# Designing a minibinder against a halobacterial Cap15 domain protein

The target is a CD-NTase-associated protein 15 domain-containing protein from Halobacteria.

Target sequence: MQGTHAFSTDLRERRRKVYFGFGAAGLLISIYLGPVLARVTGIGEVASFGISFTLAATAGYIVVSRWLWMKGPLAGILGSPPDLRGRWEGHLYTSSDEYNEEDVVAFNELGKDLAKMESTMHIDQTWDSIGVGFDGPESDSDSTGATFVLNNDPDDAATLTYNYENDGDDLGDLEHHIGTTVLEYDPDRDTLEGTYYTGPNRGNYGRIEVKRVST

Starting binder sequence: QKKKHHLSKEQKYFAFASLMRYFMLQFPDDDDLEEDYKEAMKILNLLFDYSEEELKYIKKLFKKMIKEKEKFLSGEEDILNFFNEFIKEQ

This is the structural model for those sequences.
């Protein structure tokens, strides 16, 4: 399940700061790359600088978006979203009645015993895009929109909220399921835990509790 | 110690043009590009030294780029061709 989308988090000023960083990095790299390109290809110095800037801006975006947005002076400018990339494994606790009693655990805080199922989650992320794939026992889902809320609580660094859509594409009788998941990230435990609920044609709800197993 | 990078004056002018075009593409809905100009010059002054004559040239270049913003956004204008024509007009 691989698809990323922008998430709705940035104010205009935050975006400007990030793109100014890309511009600066591109210029720095092109200072060194331009003369090399001019010497190797024999094209003019200005053309070599322009090609070098284009290449450097692309590389600068990759470097900043993958590595620098979490570190150094850029972290504050970017809003310091946590790095959630990777494979996450854990459990889905669902109100669905399609599971046997042997899977049910007491989870009285939701007013109903929930079925505990193994599940995996995969997150792809850059500074400006995210994709969450969730492999549940019934079906797989992919996020279609997301947001971060950054918290001042050290035990709850950020809240990830995303909307998702399940696959289930049968001939004309498709039961598309949409839903919302709200997960709190705990950086000390490296866990994502929270609640989900589906739209009215399913009416299911529950919890997701996962821990990162690989990046 | 804090040695700024050495470029020819034409390379410094093209660095400005390249950075301004980059900002135009990233923020196409900006109506007032003066703030983008100021931010671009903050970056360039960290990297390069500019004489008073060079700063006047850059301001002239900026004004020409503003007039052709729509061509840059649409892809009708190539930055290298634009810059070479600007240099010839001087």
């Amino acid at each position: 399940m691989q698809g990323t989308h922008a998430f709705s988090t940035d104010l205009r000023e935050r975006r400007r700061k990030v793109y100014f960083g890309f511009g600066a990095a591109g210029l720095l790299i092109s200072i060194y790359l331009g003369p090399v390109l001019a010497r190797v290809t024999g094209i003019g110095e200005v053309a070599s600088f322009g090609i070098s800037f284009t290449l450097a801006a692309t590389a600068g975006y990759i470097v900043v978006s993958r590595w620098l947005w979490m570190k150094g002076p850029l972290a504050g400018i970017l809003g310091s979203p946590p790095d959630l990339r990777g494979r996450w494994e854990g459990h889905l606790y669902t109100s669905s009645d399609e599971y046997n009693e042997e899977d049910v655990v007491a989870f009285n805080e939701l007013g109903k015993d929930l079925a505990k199922m193994e599940s995996t989650m995969h997150i792809d992320q850059t500074w400006d895009s995210i994709g969450v794939g969730f492999d549940g026992p019934e079906s797989d889902s992919d996020s279609t929109g997301a947001t971060f809320v950054l918290n001042n609580d050290p035990d709850d660094a950020a809240t990830l909220t995303y909307n998702y859509e399940n696959d289930g594409d049968d001939l004309g009788d498709l039961e598309h399921h949409i839903g919302t998941t709200v997960l709190e990230y705990d950086p000390d435990r490296d866990t994502l835990e929270g609640t989900y609920y589906t739209g009215p044609n399913r009416g299911n709800y529950g919890r997701i509790e996962v821990k990162r197993v690989s990046t | 110690q804090k040695k700024k990078h050495h470029l020819s004056k034409e390379q410094k002018y093209f660095a400005f043009a390249s950075l301004m075009r980059y900002f135009m593409l990233q923020f196409p809905d900006d109506d007032d590009l003066e703030e983008d100009y100021k931010e671009a010059m903050k970056i360039l002054n960290l990297l390069f030294d500019y004489s008073e004559e060079e700063l006047k040239y850059i301001k002239k270049l900026f004004k020409k780029m503003i007039k052709e913003k729509e061509k840059f956004l649409s892809g009708e204008e190539d930055i290298l061709n634009f810059f070479n024509e600007f240099i010839k007009e001087q």

Every structure and outcome here is a computational prediction, with nothing measured in a lab.

## The target's Tyr19, Phe20 and their surroundings

What happens when the starting design, the first baseline, takes S18T, Q26L and D36W? The binder's Ser18 rests on target Phe53, its Gln26 lies against target Tyr19, and its Asp36 forms a salt bridge with target Arg16.

The variant is predicted to impair binding, so the baseline stays. It cannot be placed reliably on the target, which leaves its contacts unknown. Trading a charge pair for a bulky neutral ring may be costly, but any of the edits could be responsible.

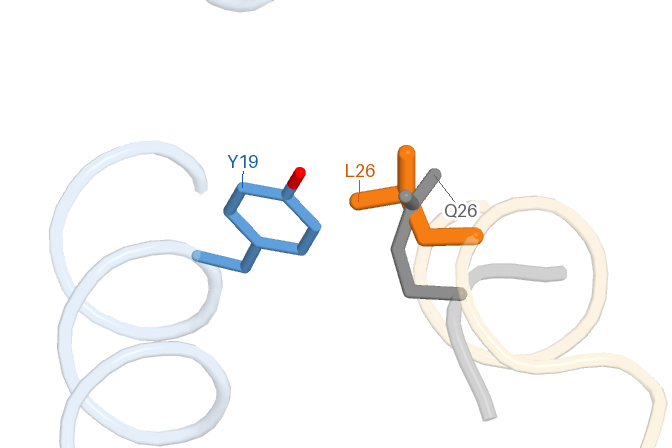
Q26L is shown beside target Tyr19, with the old side chain in gray, the new one in orange and the target in blue. Only one of the repeated predictions is pictured each time, with dashes for its possible hydrogen bonds; the text counts only contacts that most of the models share.

How do Y22F and E39Y fare? In binder helix 1, Tyr22 touches target Tyr19 and Phe53 and hydrogen-bonds to the backbone of Tyr19. In helix 2, Glu39 leans on target Phe20.

Predicted binding is about the same, and neither edit is kept. Binder Phe22 loses the hydrogen bond but holds both aromatic contacts and adds target Ala57, while Tyr39 meets target Arg16 instead of Phe20. The ring at position 22 seems to matter more than its hydroxyl.

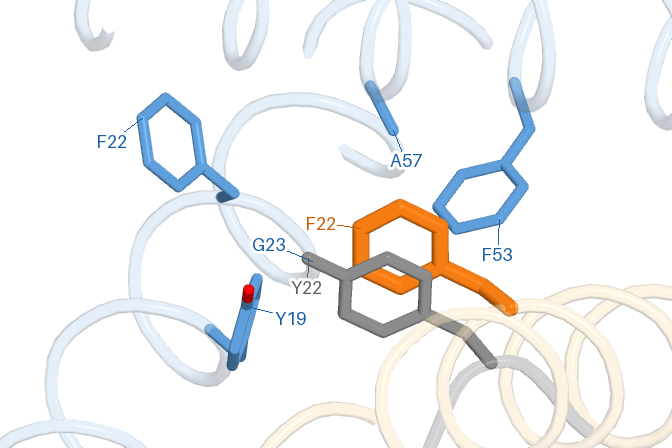
Y22F appears with target Tyr19, Phe22, Gly23, Phe53 and Ala57.

What about D36Q and L47I, both in binder helix 2? Asp36 pairs with target Arg16, and Leu47 sits against target Leu27.

The predicted effect is negative, and the edits are dropped. Gln36 only grazes target Arg16, Ile47 touches target Leu27 and Leu28, and binder Tyr22 loses its packing against target Tyr19. The looser hold on Arg16 is a plausible cause, though the altered branching at position 47 may contribute.

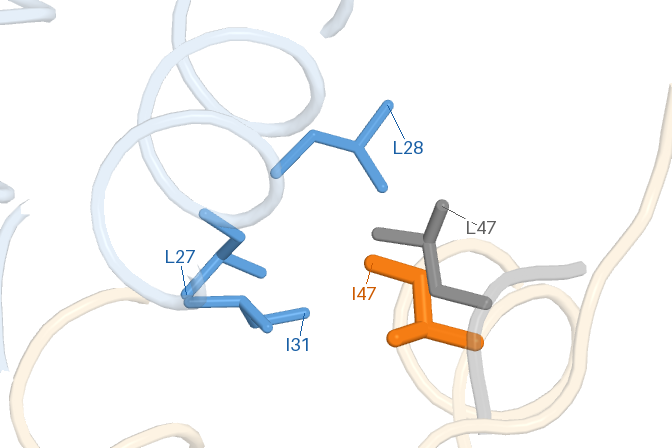
L47I is drawn with target Leu27, Leu28 and Ile31.

What do F23E and Q26K do in binder helix 1? Phe23 lies against target Phe20, and Gln26 against target Tyr19.

Together they are predicted to improve binding, and this variant becomes the baseline. Glu23 still touches target Phe20, while Lys26 spans target Tyr19 and Tyr61. Binder Leu19, Tyr22 and Phe27 gain contacts with target Phe20, Ala57 and Arg12 respectively, although Tyr22 loses its hydrogen bond. Removing a large ring may let the helix settle, and lysine's reach may help, but the two effects cannot be separated.

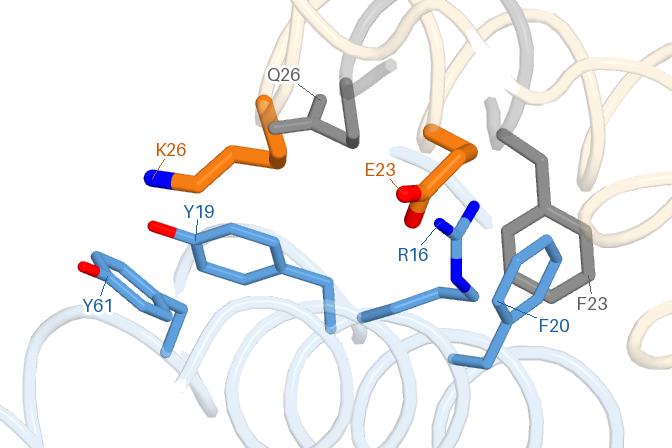
F23E and Q26K are shown among target Arg16, Tyr19, Phe20 and Tyr61.

## Binder helices 1 and 2 along the target

How does binder helix 2 respond to K42Y, I43L and L47W? Lys42 sits near the similarly charged target Lys17, Ile43 touches target Phe20 and Ala24, and Leu47 touches target Leu27 and Leu28.

The predicted effect is strongly negative, so the baseline stands. No dependable bound arrangement emerges. Any relief of charge repulsion appears to be outweighed, perhaps because the reshaped side chains at 43 and 47 fit the target's hydrophobic surface poorly.

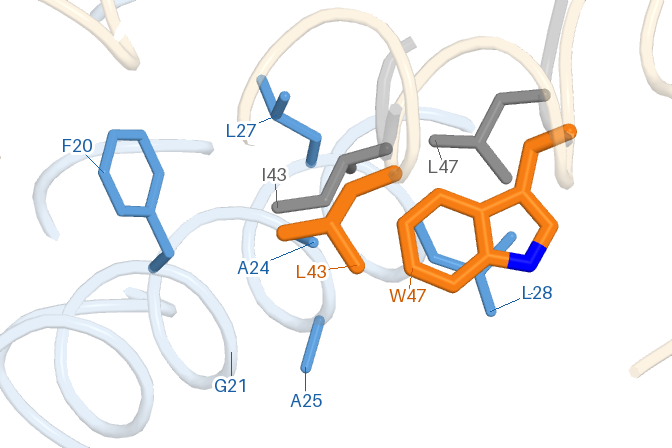
I43L and L47W appear with target Phe20, Gly21, Ala24, Ala25, Leu27 and Leu28.

What follows from A15Y, D32W and I43M? Binder Ala15 touches target Phe49, Asp32 lies near the acidic target Glu13, and Ile43 covers target Phe20 and Ala24.

This combination is predicted to impair binding and is set aside. Tyr15 adds target Leu27 and Ile31, Trp32 meets target Arg16 and Phe20, and Met43 trades target Ala24 for Gly21. Meanwhile, binder Phe14 loses target Gly50, and Lys26 loses target Tyr61. The larger side chains may make their contacts at the expense of the surrounding fit.

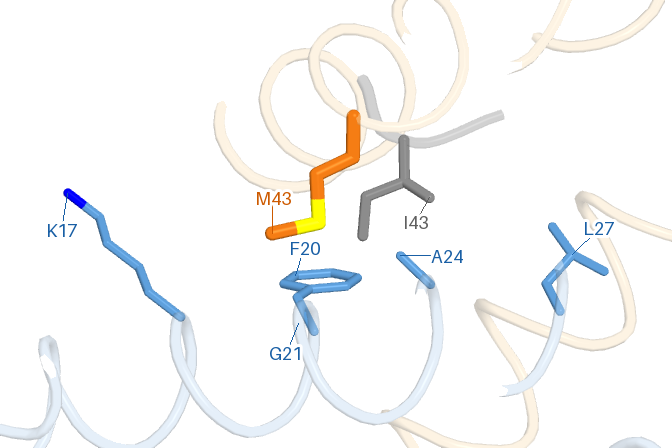
I43M is drawn with target Lys17, Phe20, Gly21, Ala24 and Leu27.

Where do S18Y and F27Y lead? Binder Ser18 touches target Phe53, and Phe27, in the loop after helix 1, lies against target Arg12, Arg15, Arg16 and Tyr19.

Predicted binding hardly moves, and the baseline is retained. Tyr18 adds target Gly50 as binder Phe14 loses it, and Tyr27 keeps the same partners. Binder Glu23 gains a hydrogen bond to the target backbone, but salt bridges to target Arg12 and Lys17 disappear. These gains and losses may cancel.

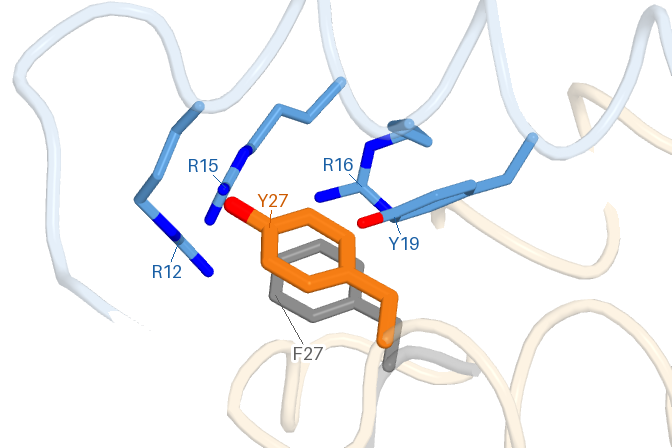
F27Y is shown against target Arg12, Arg15, Arg16 and Tyr19.

## The target's Phe20 and the patch around Val46

What is the effect of E23W, E39W and L80M? Binder Glu23 touches target Phe20, while Glu39 touches target Arg16 and Phe20 and pairs with Lys17. Leu80, in binder helix 4, rests on target Ala47.

The edits are predicted to impair binding and are not carried forward. Both tryptophans contact target Phe20, Trp23 hydrogen-bonds to the backbone of target Tyr19, and Met80 touches target Val46 and Ala47. The Lys17 salt bridge is gone, as are the links from binder Asp31 to target Arg12 and from Phe27 to target Arg15. Crowding around Phe20 and lost charge pairing could both contribute.

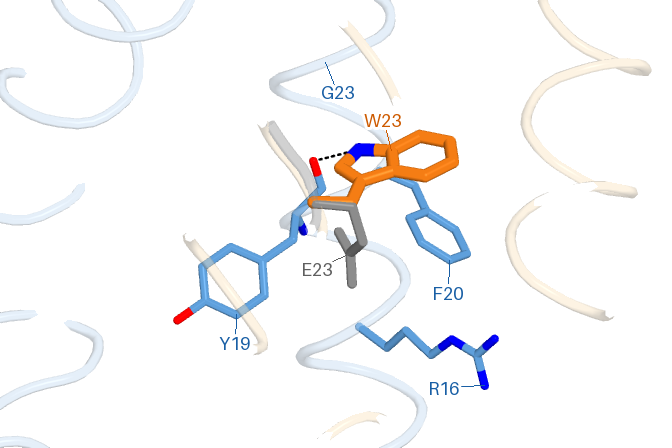
E23W appears with target Arg16, Tyr19, Phe20 and Gly23.

How does a variant with A40I, L47V and L80Y compare? Binder Ala40 sits against target Phe20, Leu47 against target Leu27 and Leu28, and Leu80 against target Ala47.

It is predicted to impair binding severely and is discarded. Its position on the target is too uncertain to show contacts. Position 40 may have room only for a small side chain, though the shorter Val47 or bulkier Tyr80 could also be at fault.

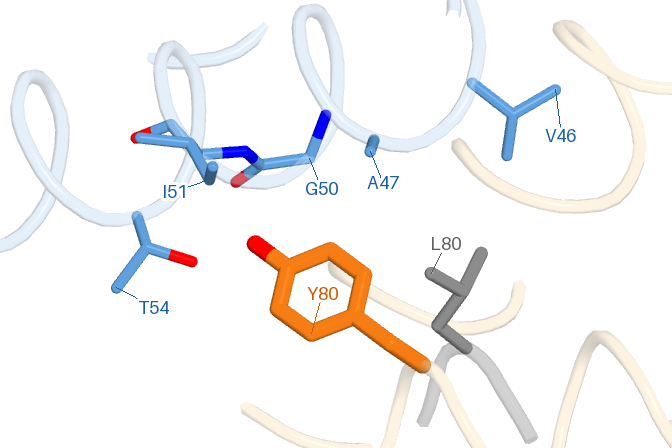
L80Y is drawn with target Val46, Ala47, Gly50, Ile51 and Thr54.

What does L80M do alone? In the baseline, binder Leu80 contacts target Ala47.

The predicted effect is positive, and Met80 joins the baseline. The methionine makes no consistent target contact here. Binder Glu23 gains a hydrogen bond to the backbone of target Phe20, while Asp31 loses target Arg12 and Phe83 loses target Val46. These contacts do not explain the gain. The result does suggest that one or both tryptophans held back the earlier variant containing L80M.

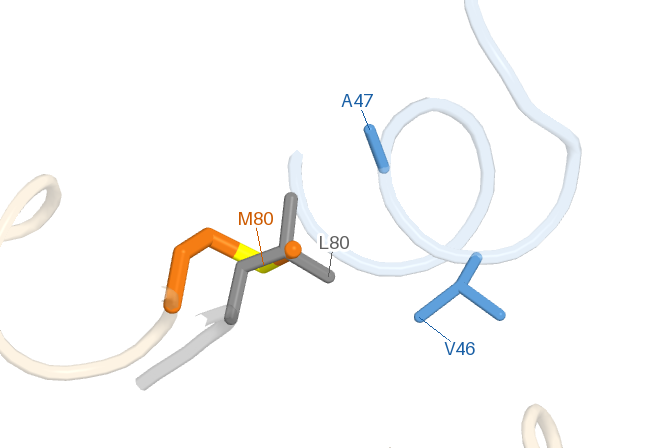
L80M is shown beside target Val46 and Ala47.

What comes of L7F, A40K and L44Y? Leu7, in a binder loop, touches target Phe49, Ala40 meets target Phe20, and Leu44 just brushes target Leu27.

A large negative effect is predicted, and the baseline is unchanged. The variant finds no reliable placement. Every edit enlarges a side chain, and Lys40 also brings a charge to a hydrophobic contact. As with A40I, crowding at target Phe20 is possible but unproven.

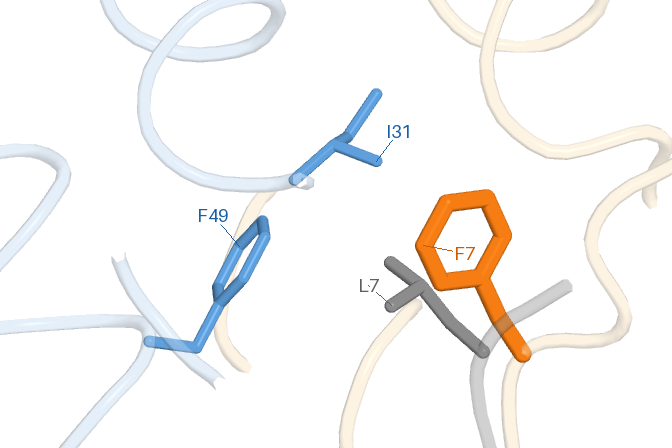
L7F appears with target Ile31 and Phe49, with the variant laid onto the earlier design's pose.

And what of E10D? Glu10, in binder helix 1, makes only glancing contact with target Val46.

The predicted effect is neutral, so Glu10 stays. Asp10 skims the same residue. Shortening a peripheral side chain while preserving its charge probably changes little for the target.

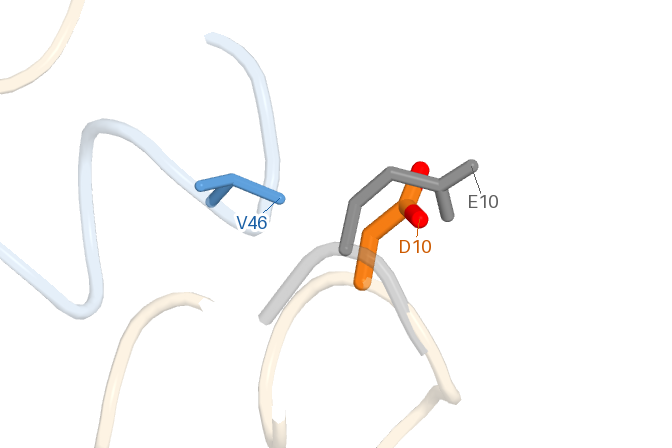
E10D is drawn next to target Val46.

## The target's aromatic center and neighboring arginines

What happens with E39V and I43A? Both original binder residues touch target Phe20, and Ile43 also covers target Ala24.

The pair is predicted to impair binding greatly and is rejected. Val39 still meets target Phe20, but Ala43 loses it and scarcely reaches Ala24. Binder Leu47 shifts from target Leu27 toward Ala24, while His5 and Ala15 pick up target Leu28 and Leu27 respectively. This suggests a hollow at position 43 that disturbs nearby packing, though E39V may share the blame.

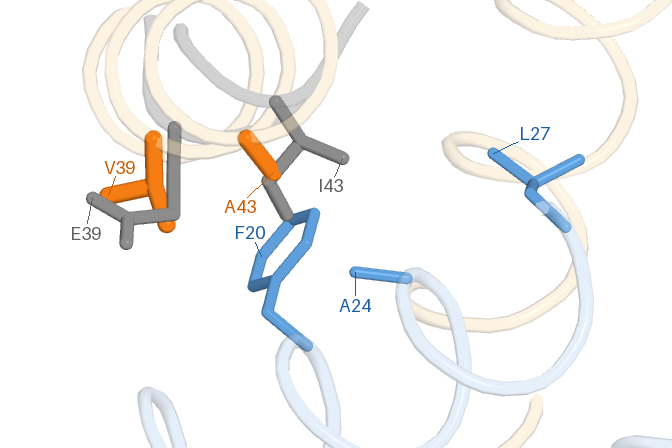
E39V and I43A are shown with target Phe20, Ala24 and Leu27.

How do Y22F, E23V and D36N behave together? Binder Tyr22 touches target Phe22, Gly23, Phe53 and Ala57. Glu23 contacts target Phe20 and hydrogen-bonds to its backbone, while Asp36 touches the same residue and pairs with target Arg16.

They are predicted to improve binding, and all three enter the baseline. Binder Phe22 keeps the same partners, Val23 rests on target Phe20, and Asn36 retains Phe20 while hydrogen-bonding to target Arg16. The salt bridges rearrange: binder Asp29 pairs with target Arg12, and Asp32 with Arg12 and Arg16, as Asp30 lets go of Arg16. Compact, nonpolar valine may suit Phe20, with nearby acids taking over the charge pairing, but no edit can be credited alone.

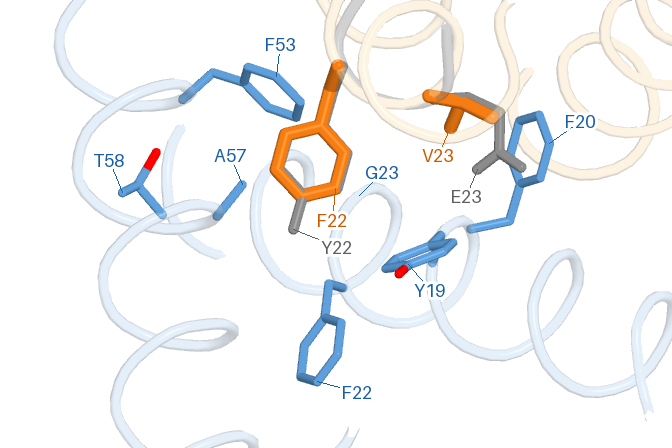
Y22F and E23V appear among target Tyr19, Phe20, Phe22, Gly23, Phe53, Ala57 and Thr58.

What results from S18L, F22M and F27D? Binder Ser18 touches target Phe53, and binder Phe22 meets target Phe22, Gly23, Phe53 and Ala57. Phe27 lies across target Arg12, Arg15, Arg16 and Tyr19.

The predicted effect is negative, and the baseline holds. Leu18 adds target Phe49 and Gly50, but Met22 loses target Ala57. Asp27 keeps target Tyr19 and forms a salt bridge with Arg15, while giving up Arg12 and Arg16. Binder Asp29 and Asp32 lose their salt bridges, although Asp30 regains its own. The rings may offer broad packing that a flexible chain and a short acid cannot replace.

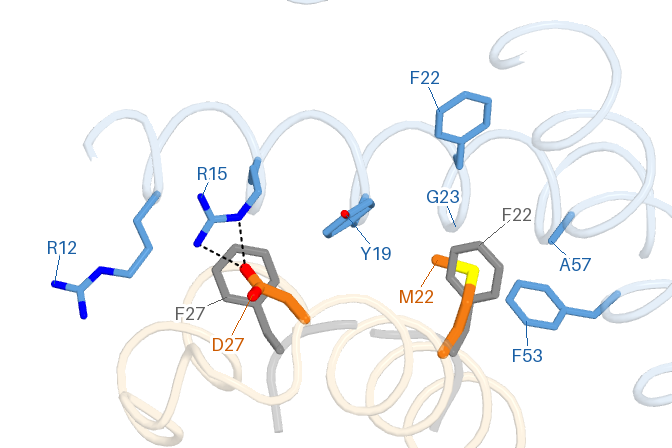
F22M and F27D are drawn with target Arg12, Arg15, Tyr19, Phe22, Gly23, Phe53 and Ala57.

## The whole interface

The best design carries Y22F, F23V, Q26K, D36N and L80M relative to the start, and its predicted binding is far better, with a confidently modelled interface.

Final binder sequence: QKKKHHLSKEQKYFAFASLMRFVMLKFPDDDDLEENYKEAMKILNLLFDYSEEELKYIKKLFKKMIKEKEKFLSGEEDIMNFFNEFIKEQ

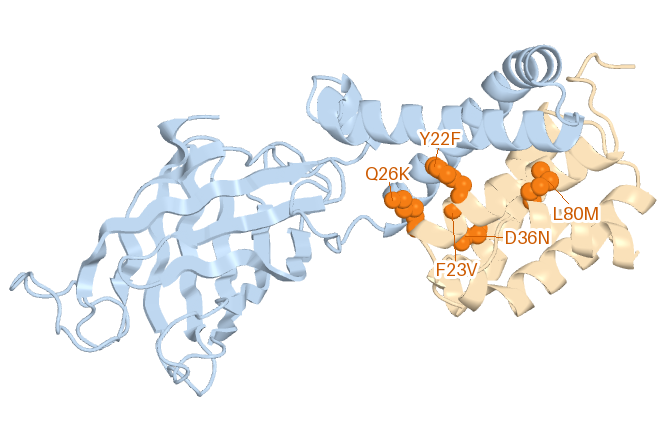
The final complex shows the target in pale blue and the binder in pale orange, with side chains that differ from the start as orange spheres.

What does this target want from a binder? Most edits come in groups, so the preferences are inferred. The predictions favor aromatic rings at binder position 22, against target Phe53 and Ala57, and at 27, against target Tyr19 and the arginines. Around target Phe20, they favor modest nonpolar side chains: Val23, Ala40 and Ile43. Binder Leu47 extends that surface to target Leu27 and Leu28, and methionine is preferred to leucine at 80, near target Val46 and Ala47.

On the polar side, the favored design has Lys26 reaching target Tyr61, acids at 29 and 32 pairing with the arginines, and a short polar residue at 36 holding target Arg16. The predictions argue against crowding target Phe20 with large side chains, reshaping binder Ile43 or Leu47, and stripping the rings from positions 22 and 27. Added contacts appear to help only when the surrounding fit survives.